# Self-Study: Mutations in a Nanobody Against a DUF3293 Domain-Containing Protein

The target is a DUF3293 domain-containing protein, and the binder is a nanobody.

Target sequence, numbered sequentially from its first residue: MSPAEPPPEALRQAFLTTAYGPPGARMRLCPERSRPPSWADRGQSWAIVTAWNPGACRAEHRANLHAHARLLTQVLAARLSPVAARNGTGEWTEEGLLIPGASLKQTLAWTRSFGQEAALWGVGARAALVWRTGRIERGWAVAVTEDPVTESAVAEDEG

Starting nanobody, the first template, numbered the same way: QVQLVESGGGSVQAGGSLRLSCAASGSTFRKTMMGWFRQAPGKEREGVAALRPWVDVPYYADSVKGRFTVSLDNAKNTVYLQMNSLKPEDTALYYCAALVAPSGSSGYTRYTVYWGQGTQVTVSA

Predicted starting complex, target first:
Amino acid sequence: MSPAEPPPEALRQAFLTTAYGPPGARMRLCPERSRPPSWADRGQSWAIVTAWNPGACRAEHRANLHAHARLLTQVLAARLSPVAARNGTGEWTEEGLLIPGASLKQTLAWTRSFGQEAALWGVGARAALVWRTGRIERGWAVAVTEDPVTESAVAEDEG
Amino acid sequence: QVQLVESGGGSVQAGGSLRLSCAASGSTFRKTMMGWFRQAPGKEREGVAALRPWVDVPYYADSVKGRFTVSLDNAKNTVYLQMNSLKPEDTALYYCAALVAPSGSSGYTRYTVYWGQGTQVTVSA
Repeated sequence: MSPAEPPPEALRQAFLTTAYGPPGARMRLCPERSRPPSWADRGQSWAIVTAWNPGACRAEHRANLHAHARLLTQVLAARLSPVAARNGTGEWTEEGLLIPGASLKQTLAWTRSFGQEAALWGVGARAALVWRTGRIERGWAVAVTEDPVTESAVAEDEG
Repeated sequence: QVQLVESGGGSVQAGGSLRLSCAASGSTFRKTMMGWFRQAPGKEREGVAALRPWVDVPYYADSVKGRFTVSLDNAKNTVYLQMNSLKPEDTALYYCAALVAPSGSSGYTRYTVYWGQGTQVTVSA
């Protein structure tokens, strides 16, 4: 798909209707501004990225856990401090990361290297879908009102 | 505060083995990942191997798969890196890192990342 070609509408709508971010503080990408998520500090860049289910195809759980560990190592190598994210609901709940300080360039690179169709990037409440083609769809990060999400939906680490 | 102390580095000839250890002390928070990173002169730091506690799916960089093994002793808060069939390209300063989740009753908070001081591994041809 060329950078100028829009994504399939059904795929685009799946991203627009999904809740992203830390449990208890998730967001949706909306065309109109409203109350931002609590972590969307003014002037601060951020990304929300997952390594799970590349190509929007459900993968083996073990493969998803392996990919997530790879993403974590790359984020740590970039000297960034991520936050756990739980994106989506039900069987499509995906482990991901909110990555404060991530650049748009880093976000696109992670989207491509983990076989994702798109990821989220923003500065404060201004947000965008970043498609693997390089296409940017702008909007607003708007807080979701129905958190918390149960932590038992995916495998979790214990300290 | 968490402190990480690496040990086990040194010089070996190609084909040799080394075992790195990283002991974590002072931690009162839940760890979500421990792992090994390396940096050679003039290169960027890269992830080598990582393990999430209680999750038996370790990660390895492609360049070390089949040669390196990461393991975690949760009771001792110690992560190990067994390095076999070492190559000159493995020469680097090796760092341990721990990603620590906040413990608490409310809200989201950022993970805290702790780094060790590094231990040198030198592999001669």

Every structure here is a computed model, and every verdict on binding is derived from such models, not from a laboratory measurement.

## Trial 1: Val57 to Ile

Problem: Val57 sits in CDR2, the nanobody's second antigen-binding loop. The mutation is Val57 to Ile. Is this variant predicted to bind worse than the template, the best design so far?

Solution: Yes, worse is the prediction, so the template keeps Val57. In the template, Val57 lies against the target's Arg62, Leu65 and His66. Ile57 still meets Arg62 and His66 but loses Leu65. The longer side chain probably fits less well here, even though it is just as greasy.

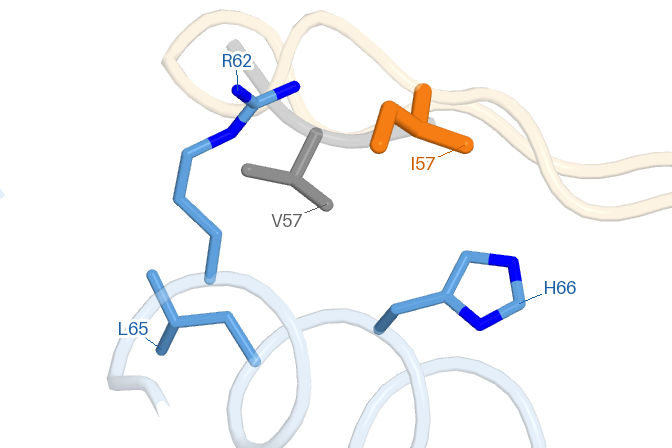
Val57 to Ile beside target residues Arg62, Leu65 and His66, with the old side chain in gray, the new one in orange and the target in blue. The close-ups each come from a single predicted structure, whose polar contacts are dashed; some don't hold up in repeat predictions, and the text doesn't count them.

## Trial 2: Val57 to Tyr

Problem: The same CDR2 position now takes an aromatic residue, Val57 to Tyr. Does the mutation leave the binder holding the target better or worse than the template does?

Solution: Worse, according to the prediction, and the template is unchanged. Tyr57 keeps only Arg62 of the three target residues that Val57 touches; Leu65 and His66 are both lost. As with Ile, a likely reading is that a larger side chain doesn't settle into the space valine fills.

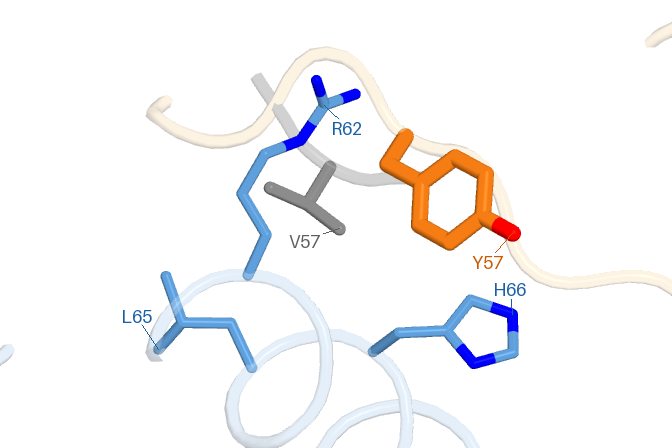
Val57 to Tyr, drawn with target residues Arg62, Leu65 and His66.

## Trial 3: Tyr108 to Lys and Arg110 to Ser

Problem: Two mutations arrive together in CDR3, the third binding loop: Tyr108 to Lys and Arg110 to Ser. Do they make the predicted complex less stable?

Solution: Yes, the complex is predicted to be less stable, and neither mutation is kept. Tyr108 rests on the target's Pro22, while Lys108 has no lasting contact. Arg110 lies along Val83, which Ser110 only grazes. The binder also shifts, and Arg52 loses its salt bridge with the target's Glu95. Swapping an aromatic ring for a flexible charge beside a proline probably hurts, but the pair can't be separated.

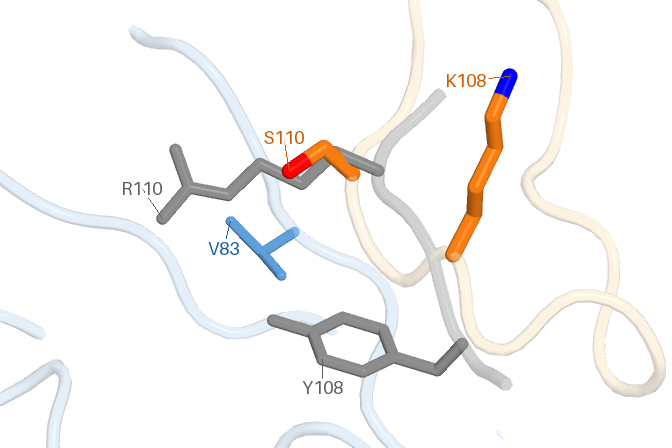
Tyr108 to Lys and Arg110 to Ser near target residue Val83, with the old binder laid onto the new pose.

## Trial 4: Tyr111 to Val

Problem: Tyr111 is also in CDR3. The mutation is Tyr111 to Val. Is the variant expected to bind worse than the template?

Solution: Yes, it is expected to bind worse, so Tyr111 stays. Tyr111 covers the target's Pro82, Val83 and Ala84; Val111 has just a slight touch on Pro82. Valine is nonpolar, as this patch would seem to want, but it is probably too small to span it. A new contact between the binder's Arg30 and the target's Asp157 doesn't make up the difference.

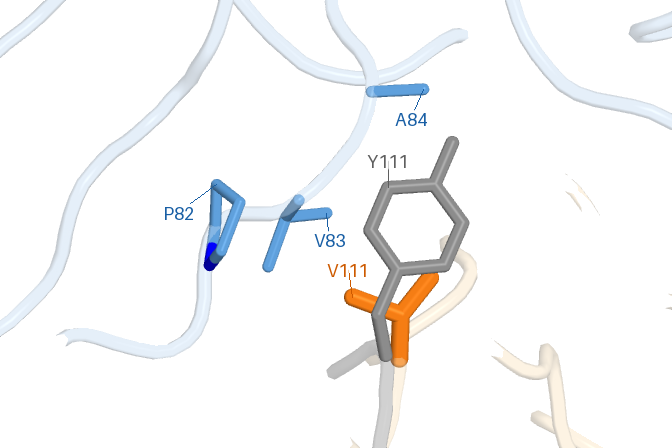
Tyr111 to Val, with target residues Pro82, Val83 and Ala84.

## Trial 5: Thr109 to Ile and Tyr111 to Phe

Problem: Two CDR3 mutations are made at once, Thr109 to Ile and Tyr111 to Phe. Is the target now held better or worse than by the template?

Solution: Better, the models predict, and both mutations enter the template. Phe111 keeps all three of Tyr111's neighbors, Pro82, Val83 and Ala84, so the hydroxyl group seems dispensable. Thr109 has only a faint contact with Val83, whereas Ile109 lies against Ala153 and its backbone hydrogen-bonds with that of Ala84. Arg30 also reaches Asp157. The gain belongs to the pair, since neither mutation is tried alone.

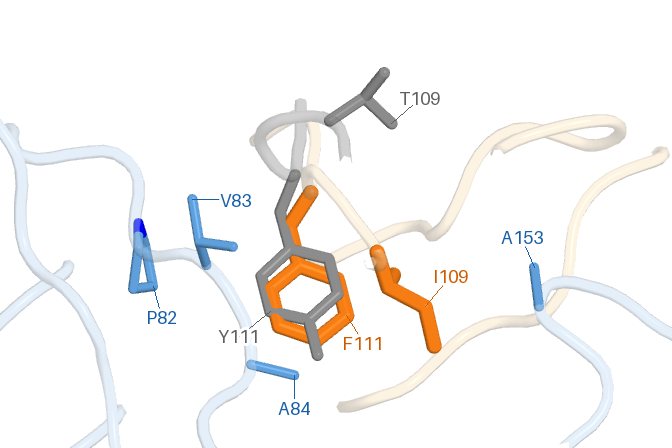
Thr109 to Ile and Tyr111 to Phe around target residues Pro82, Val83, Ala84 and Ala153.

## Trial 6: Met33 to Thr and Val57 to Ser

Problem: Met33 is in CDR1, the first binding loop, and Val57 is in CDR2. The mutations are Met33 to Thr and Val57 to Ser. Is the complex predicted to become less stable?

Solution: Yes, far less stable by prediction, and the template stands. Met33 spans the target's Leu72, Thr73 and Leu76; Thr33 keeps only Leu72. Ser57 merely brushes Arg62 and His66. The pose moves, and Phe111 loses Pro82. Two nonpolar side chains give way to smaller, polar ones, which probably weakens a greasy contact surface, though the share due to each is unknown.

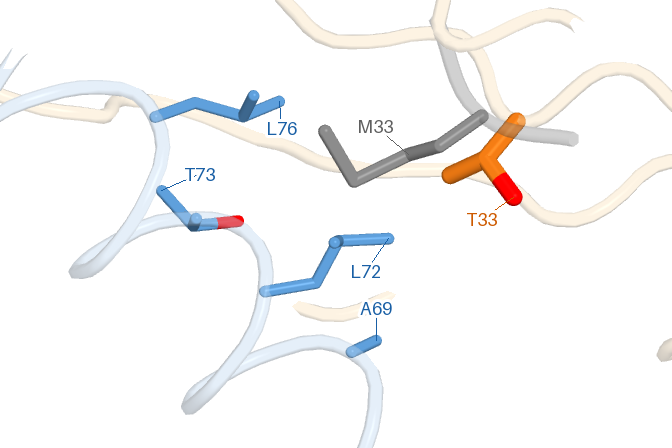
Met33 to Thr, seen with target residues Ala69, Leu72, Thr73 and Leu76.

## Trial 7: Ser105 to Phe and Phe111 to Ile

Problem: CDR3 takes two more mutations, Ser105 to Phe and Phe111 to Ile. Is this variant worse than the template in predicted binding?

Solution: Yes, much worse, and the template is kept. Ser105 has no steady contact to lose, but Phe111 covers Pro82, Val83 and Ala84. The model of the variant is too uncertain to say what either new side chain touches. Losing the aromatic ring at 111 may matter, as it may have with valine, but Phe105 could equally be to blame.

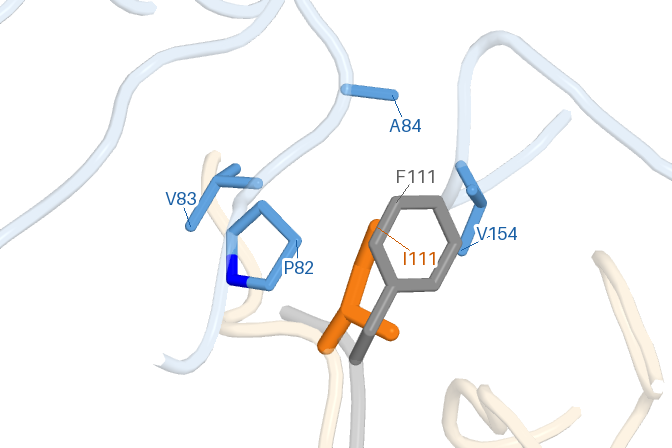
Phe111 to Ile, with target residues Pro82, Val83, Ala84 and Val154.

## Trial 8: Tyr59 to Phe

Problem: Tyr59 belongs to CDR2. The mutation Tyr59 to Phe removes only a hydroxyl group. Does the binder grip the target better or worse than the template?

Solution: Neither; predicted binding is about equal, and the template keeps Tyr59. The tyrosine touches the target's His66, Ala69, Arg70 and Thr73, and Phe59 keeps all but His66. The aromatic ring probably does most of the work. Elsewhere, Arg30 loses Asp157 while Tyr108 gains Trp39.

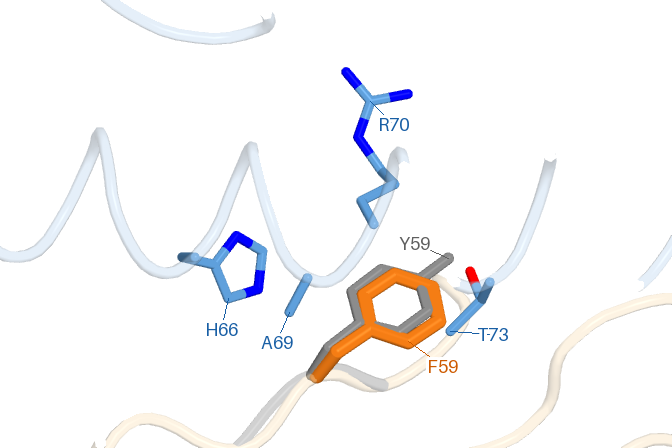
Tyr59 to Phe beside target residues His66, Ala69, Arg70 and Thr73.

## Trial 9: Tyr59 to Ile

Problem: The same position now loses its ring altogether, Tyr59 to Ile. Does this make the predicted association less stable?

Solution: Yes, less stable, and Tyr59 remains. Ile59 still meets His66, Ala69 and Arg70 but gives up Thr73, the contact that Phe59 keeps. Losses spread further: Arg52 drops its salt bridge with Glu95, and Leu99 leaves Pro82. New hydrogen bonds from Gln39 to Arg79 and from Tyr108 to Ser38 don't offset this. A flat ring seems to suit this spot better than a branched chain.

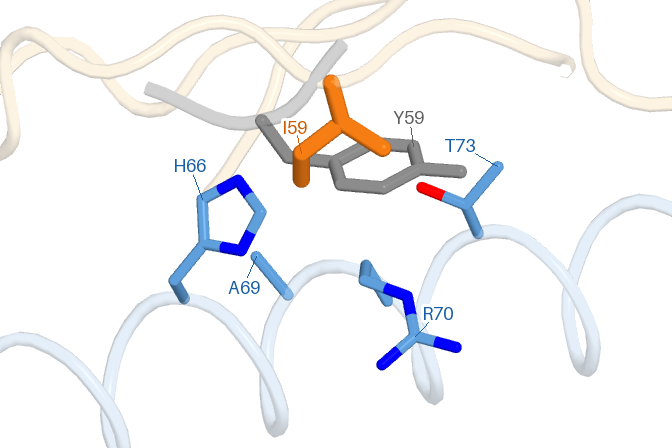
Tyr59 to Ile, drawn with target residues His66, Ala69, Arg70 and Thr73.

## Trial 10: Lys31 to Met and Val57 to Ser

Problem: Lys31 is in CDR1 and Val57 in CDR2. The mutations are Lys31 to Met and Val57 to Ser. Is the variant predicted to bind worse than the template?

Solution: Yes, worse, and neither mutation is adopted. Position 31 has no steady contact with the target before or after. Ser57 barely reaches Arg62 and His66 and loses Leu65 entirely. A small polar side chain is probably a poor stand-in for valine here, although Lys31 to Met can't be cleared of a part in the result.

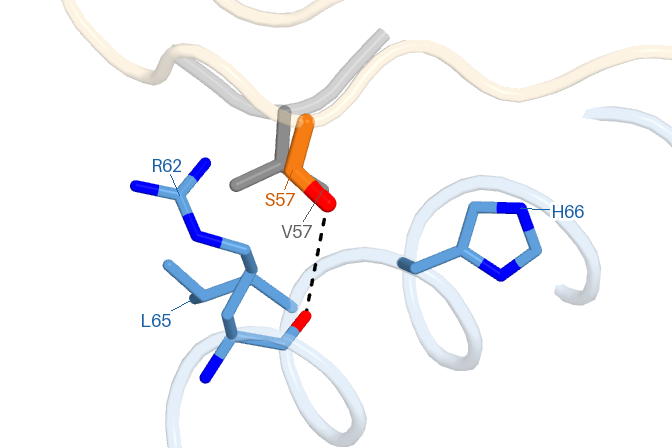
Val57 to Ser near target residues Arg62, Leu65 and His66.

## Trial 11: Arg52 to Phe

Problem: Arg52, in CDR2, forms a salt bridge with the target's Glu95. The mutation is Arg52 to Phe. Does the binder hold the target better or worse than the template?

Solution: Better, by prediction, and Phe52 joins the template. The salt bridge goes, but Phe52 lies on the target's Ala69 and Leu72. The pose shifts, bringing the binder's Trp54 onto Leu65, His68 and Leu72, while Met33 loses Leu72 and Thr73. Trading a charge for an aromatic ring probably suits this largely nonpolar helix surface.

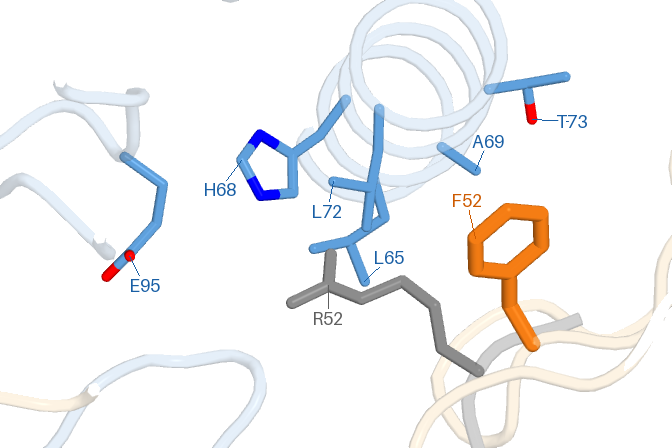
Arg52 to Phe among target residues Leu65, His68, Ala69, Leu72, Thr73 and Glu95.

## Trial 12: Trp54 to Val

Problem: Trp54 is in CDR2, two positions from the new Phe52. The mutation is Trp54 to Val. Is the predicted complex less stable as a result?

Solution: Yes, less stable, so Trp54 stays. The tryptophan touches the target's Leu65, His68, Leu72 and Val154; Val54 keeps only a trace of Leu65. Neighboring Val55 gains Leu65 and Val57 gains His66, but these are small returns. Valine is probably too short to replace so broad a side chain.

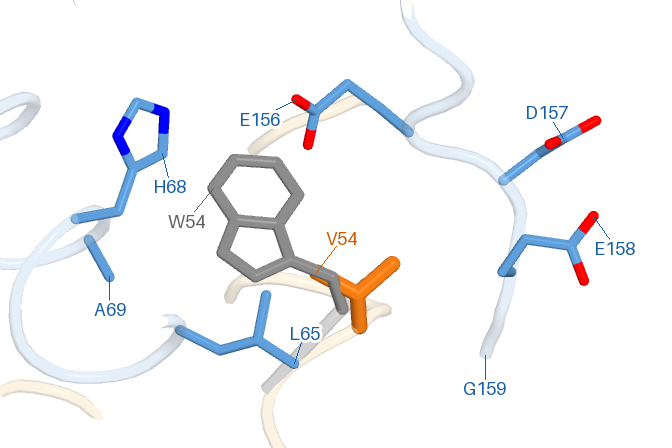
Trp54 to Val, with target residues Leu65, His68, Ala69, Glu156, Asp157, Glu158 and Gly159.

## Trial 13: Leu99 to Phe

Problem: Leu99 opens the CDR3 contact surface. The mutation is Leu99 to Phe. Is the variant expected to bind worse than the template?

Solution: Yes, far worse is expected, and Leu99 is retained. Leucine nestles against the target's Leu72 and Leu76; Phe99 keeps Leu76 alone. The framework residue Trp115 also loses its contact with Leu76. The bulkier ring probably crowds a spot that leucine fits.

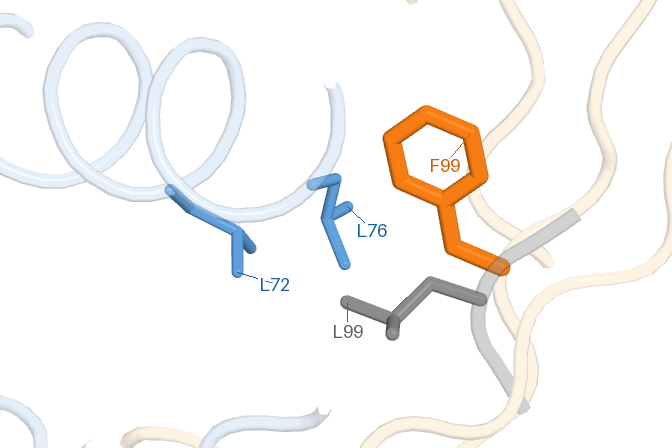
Leu99 to Phe beside target residues Leu72 and Leu76.

## Trial 14: Arg30 to Leu and Trp54 to Asp

Problem: The mutations are Arg30 to Leu in CDR1 and Trp54 to Asp in CDR2. Do they leave binding better or worse than in the template?

Solution: Neither; the two are predicted to bind about equally, and the template is unchanged. Yet the contacts shrink: Arg30 touches the target's Gly159 and Leu30 touches nothing steadily, while Asp54 only skims Leu65. The pose also shifts. The contacts don't explain why so little is lost, and the pairing hides whether one mutation compensates for the other.

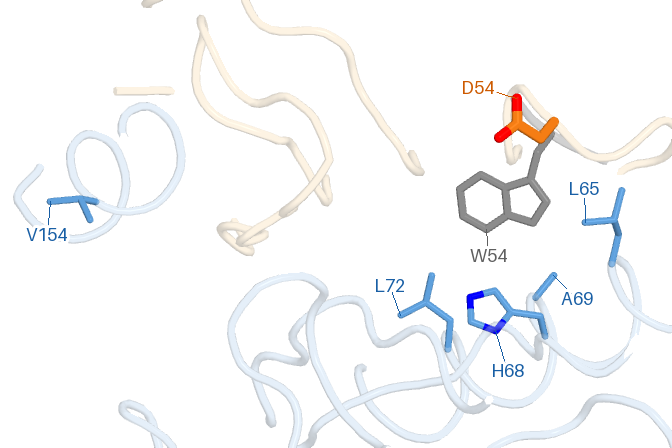
Trp54 to Asp, seen with target residues Leu65, His68, Ala69, Leu72 and Val154.

## Trial 15: Val113 to Ala

Problem: Val113 lies near the end of CDR3. The mutation is Val113 to Ala. Does trimming this side chain make the predicted association less stable?

Solution: No, the association is predicted to become more stable, and Ala113 enters the template. Val113 rests on the target's Leu76, which Ala113 hardly reaches. Meanwhile, the binder's Asp56 gains contact with Arg62, an attractive pairing of opposite charges. That may help, but the contacts at position 113 itself don't account for the improvement.

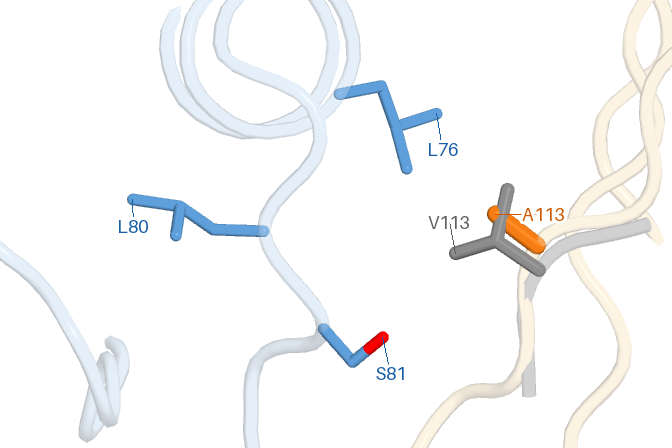
Val113 to Ala near target residues Leu76, Leu80 and Ser81.

## Trial 16: Val55 to Asp

Problem: Val55 is in CDR2, next to Asp56. The mutation is Val55 to Asp. Is the variant worse than the template in predicted binding?

Solution: Yes, worse, and Val55 stays. Asp55 keeps Val55's contact with the target's His66 and adds a hydrogen bond to it. However, Asp56 loses both its contact with Arg62 and its own hydrogen bond to His66. A second acid probably competes with the first instead of adding to it.

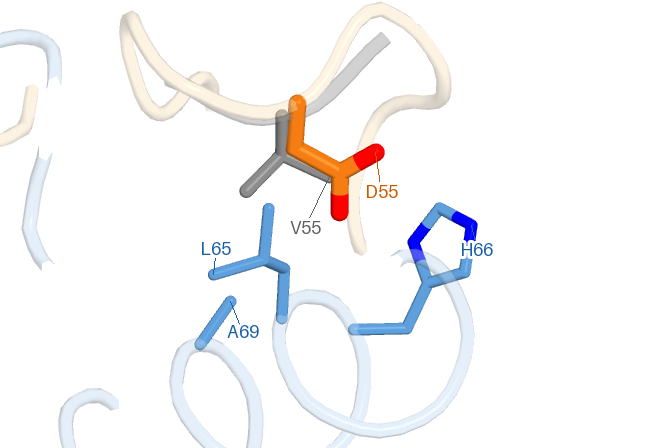
Val55 to Asp, with target residues Leu65, His66 and Ala69.

## The Final Design

The best design is the template from Trial 15, carrying Arg52 to Phe, Thr109 to Ile, Tyr111 to Phe and Val113 to Ala. It is predicted to bind far better than the starting nanobody.

Final nanobody sequence: QVQLVESGGGSVQAGGSLRLSCAASGSTFRKTMMGWFRQAPGKEREGVAALFPWVDVPYYADSVKGRFTVSLDNAKNTVYLQMNSLKPEDTALYYCAALVAPSGSSGYIRFTAYWGQGTQVTVSA

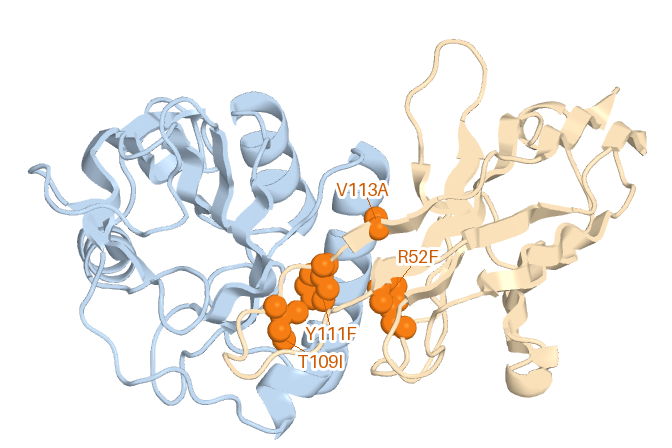
The whole final complex, with the target in pale blue, the binder in pale orange and the side chains that differ from the start as orange spheres.

## What This Target Wants from a Binder

The predictions favor a binder that covers the target's nonpolar helix surface, around Ala69, Leu72 and Leu76, and the neighboring strand at Pro82 to Ala84.

In CDR2, position 52 favors an aromatic ring over a charge, and position 59 favors one over a branched chain. Trp54 makes broad contacts and valine is a poor substitute, but the neutral result with aspartate, paired with a change at 30, leaves its importance open. Asp56 suits Arg62 and His66, and a second acid at 55 is best avoided. Valine is the best residue tried at 57, though all those tests precede the shift that came with Phe52.

In CDR3, position 99 wants leucine, not a bulkier ring. Position 111 favors an aromatic side chain: valine does worse, and isoleucine fails in a paired trial. Ile109 is promising but tested only alongside Phe111. Alanine suffices at 113. Keeping Tyr108 and Arg110 looks prudent, as does keeping Met33 in CDR1, though the evidence for all three comes from paired mutations.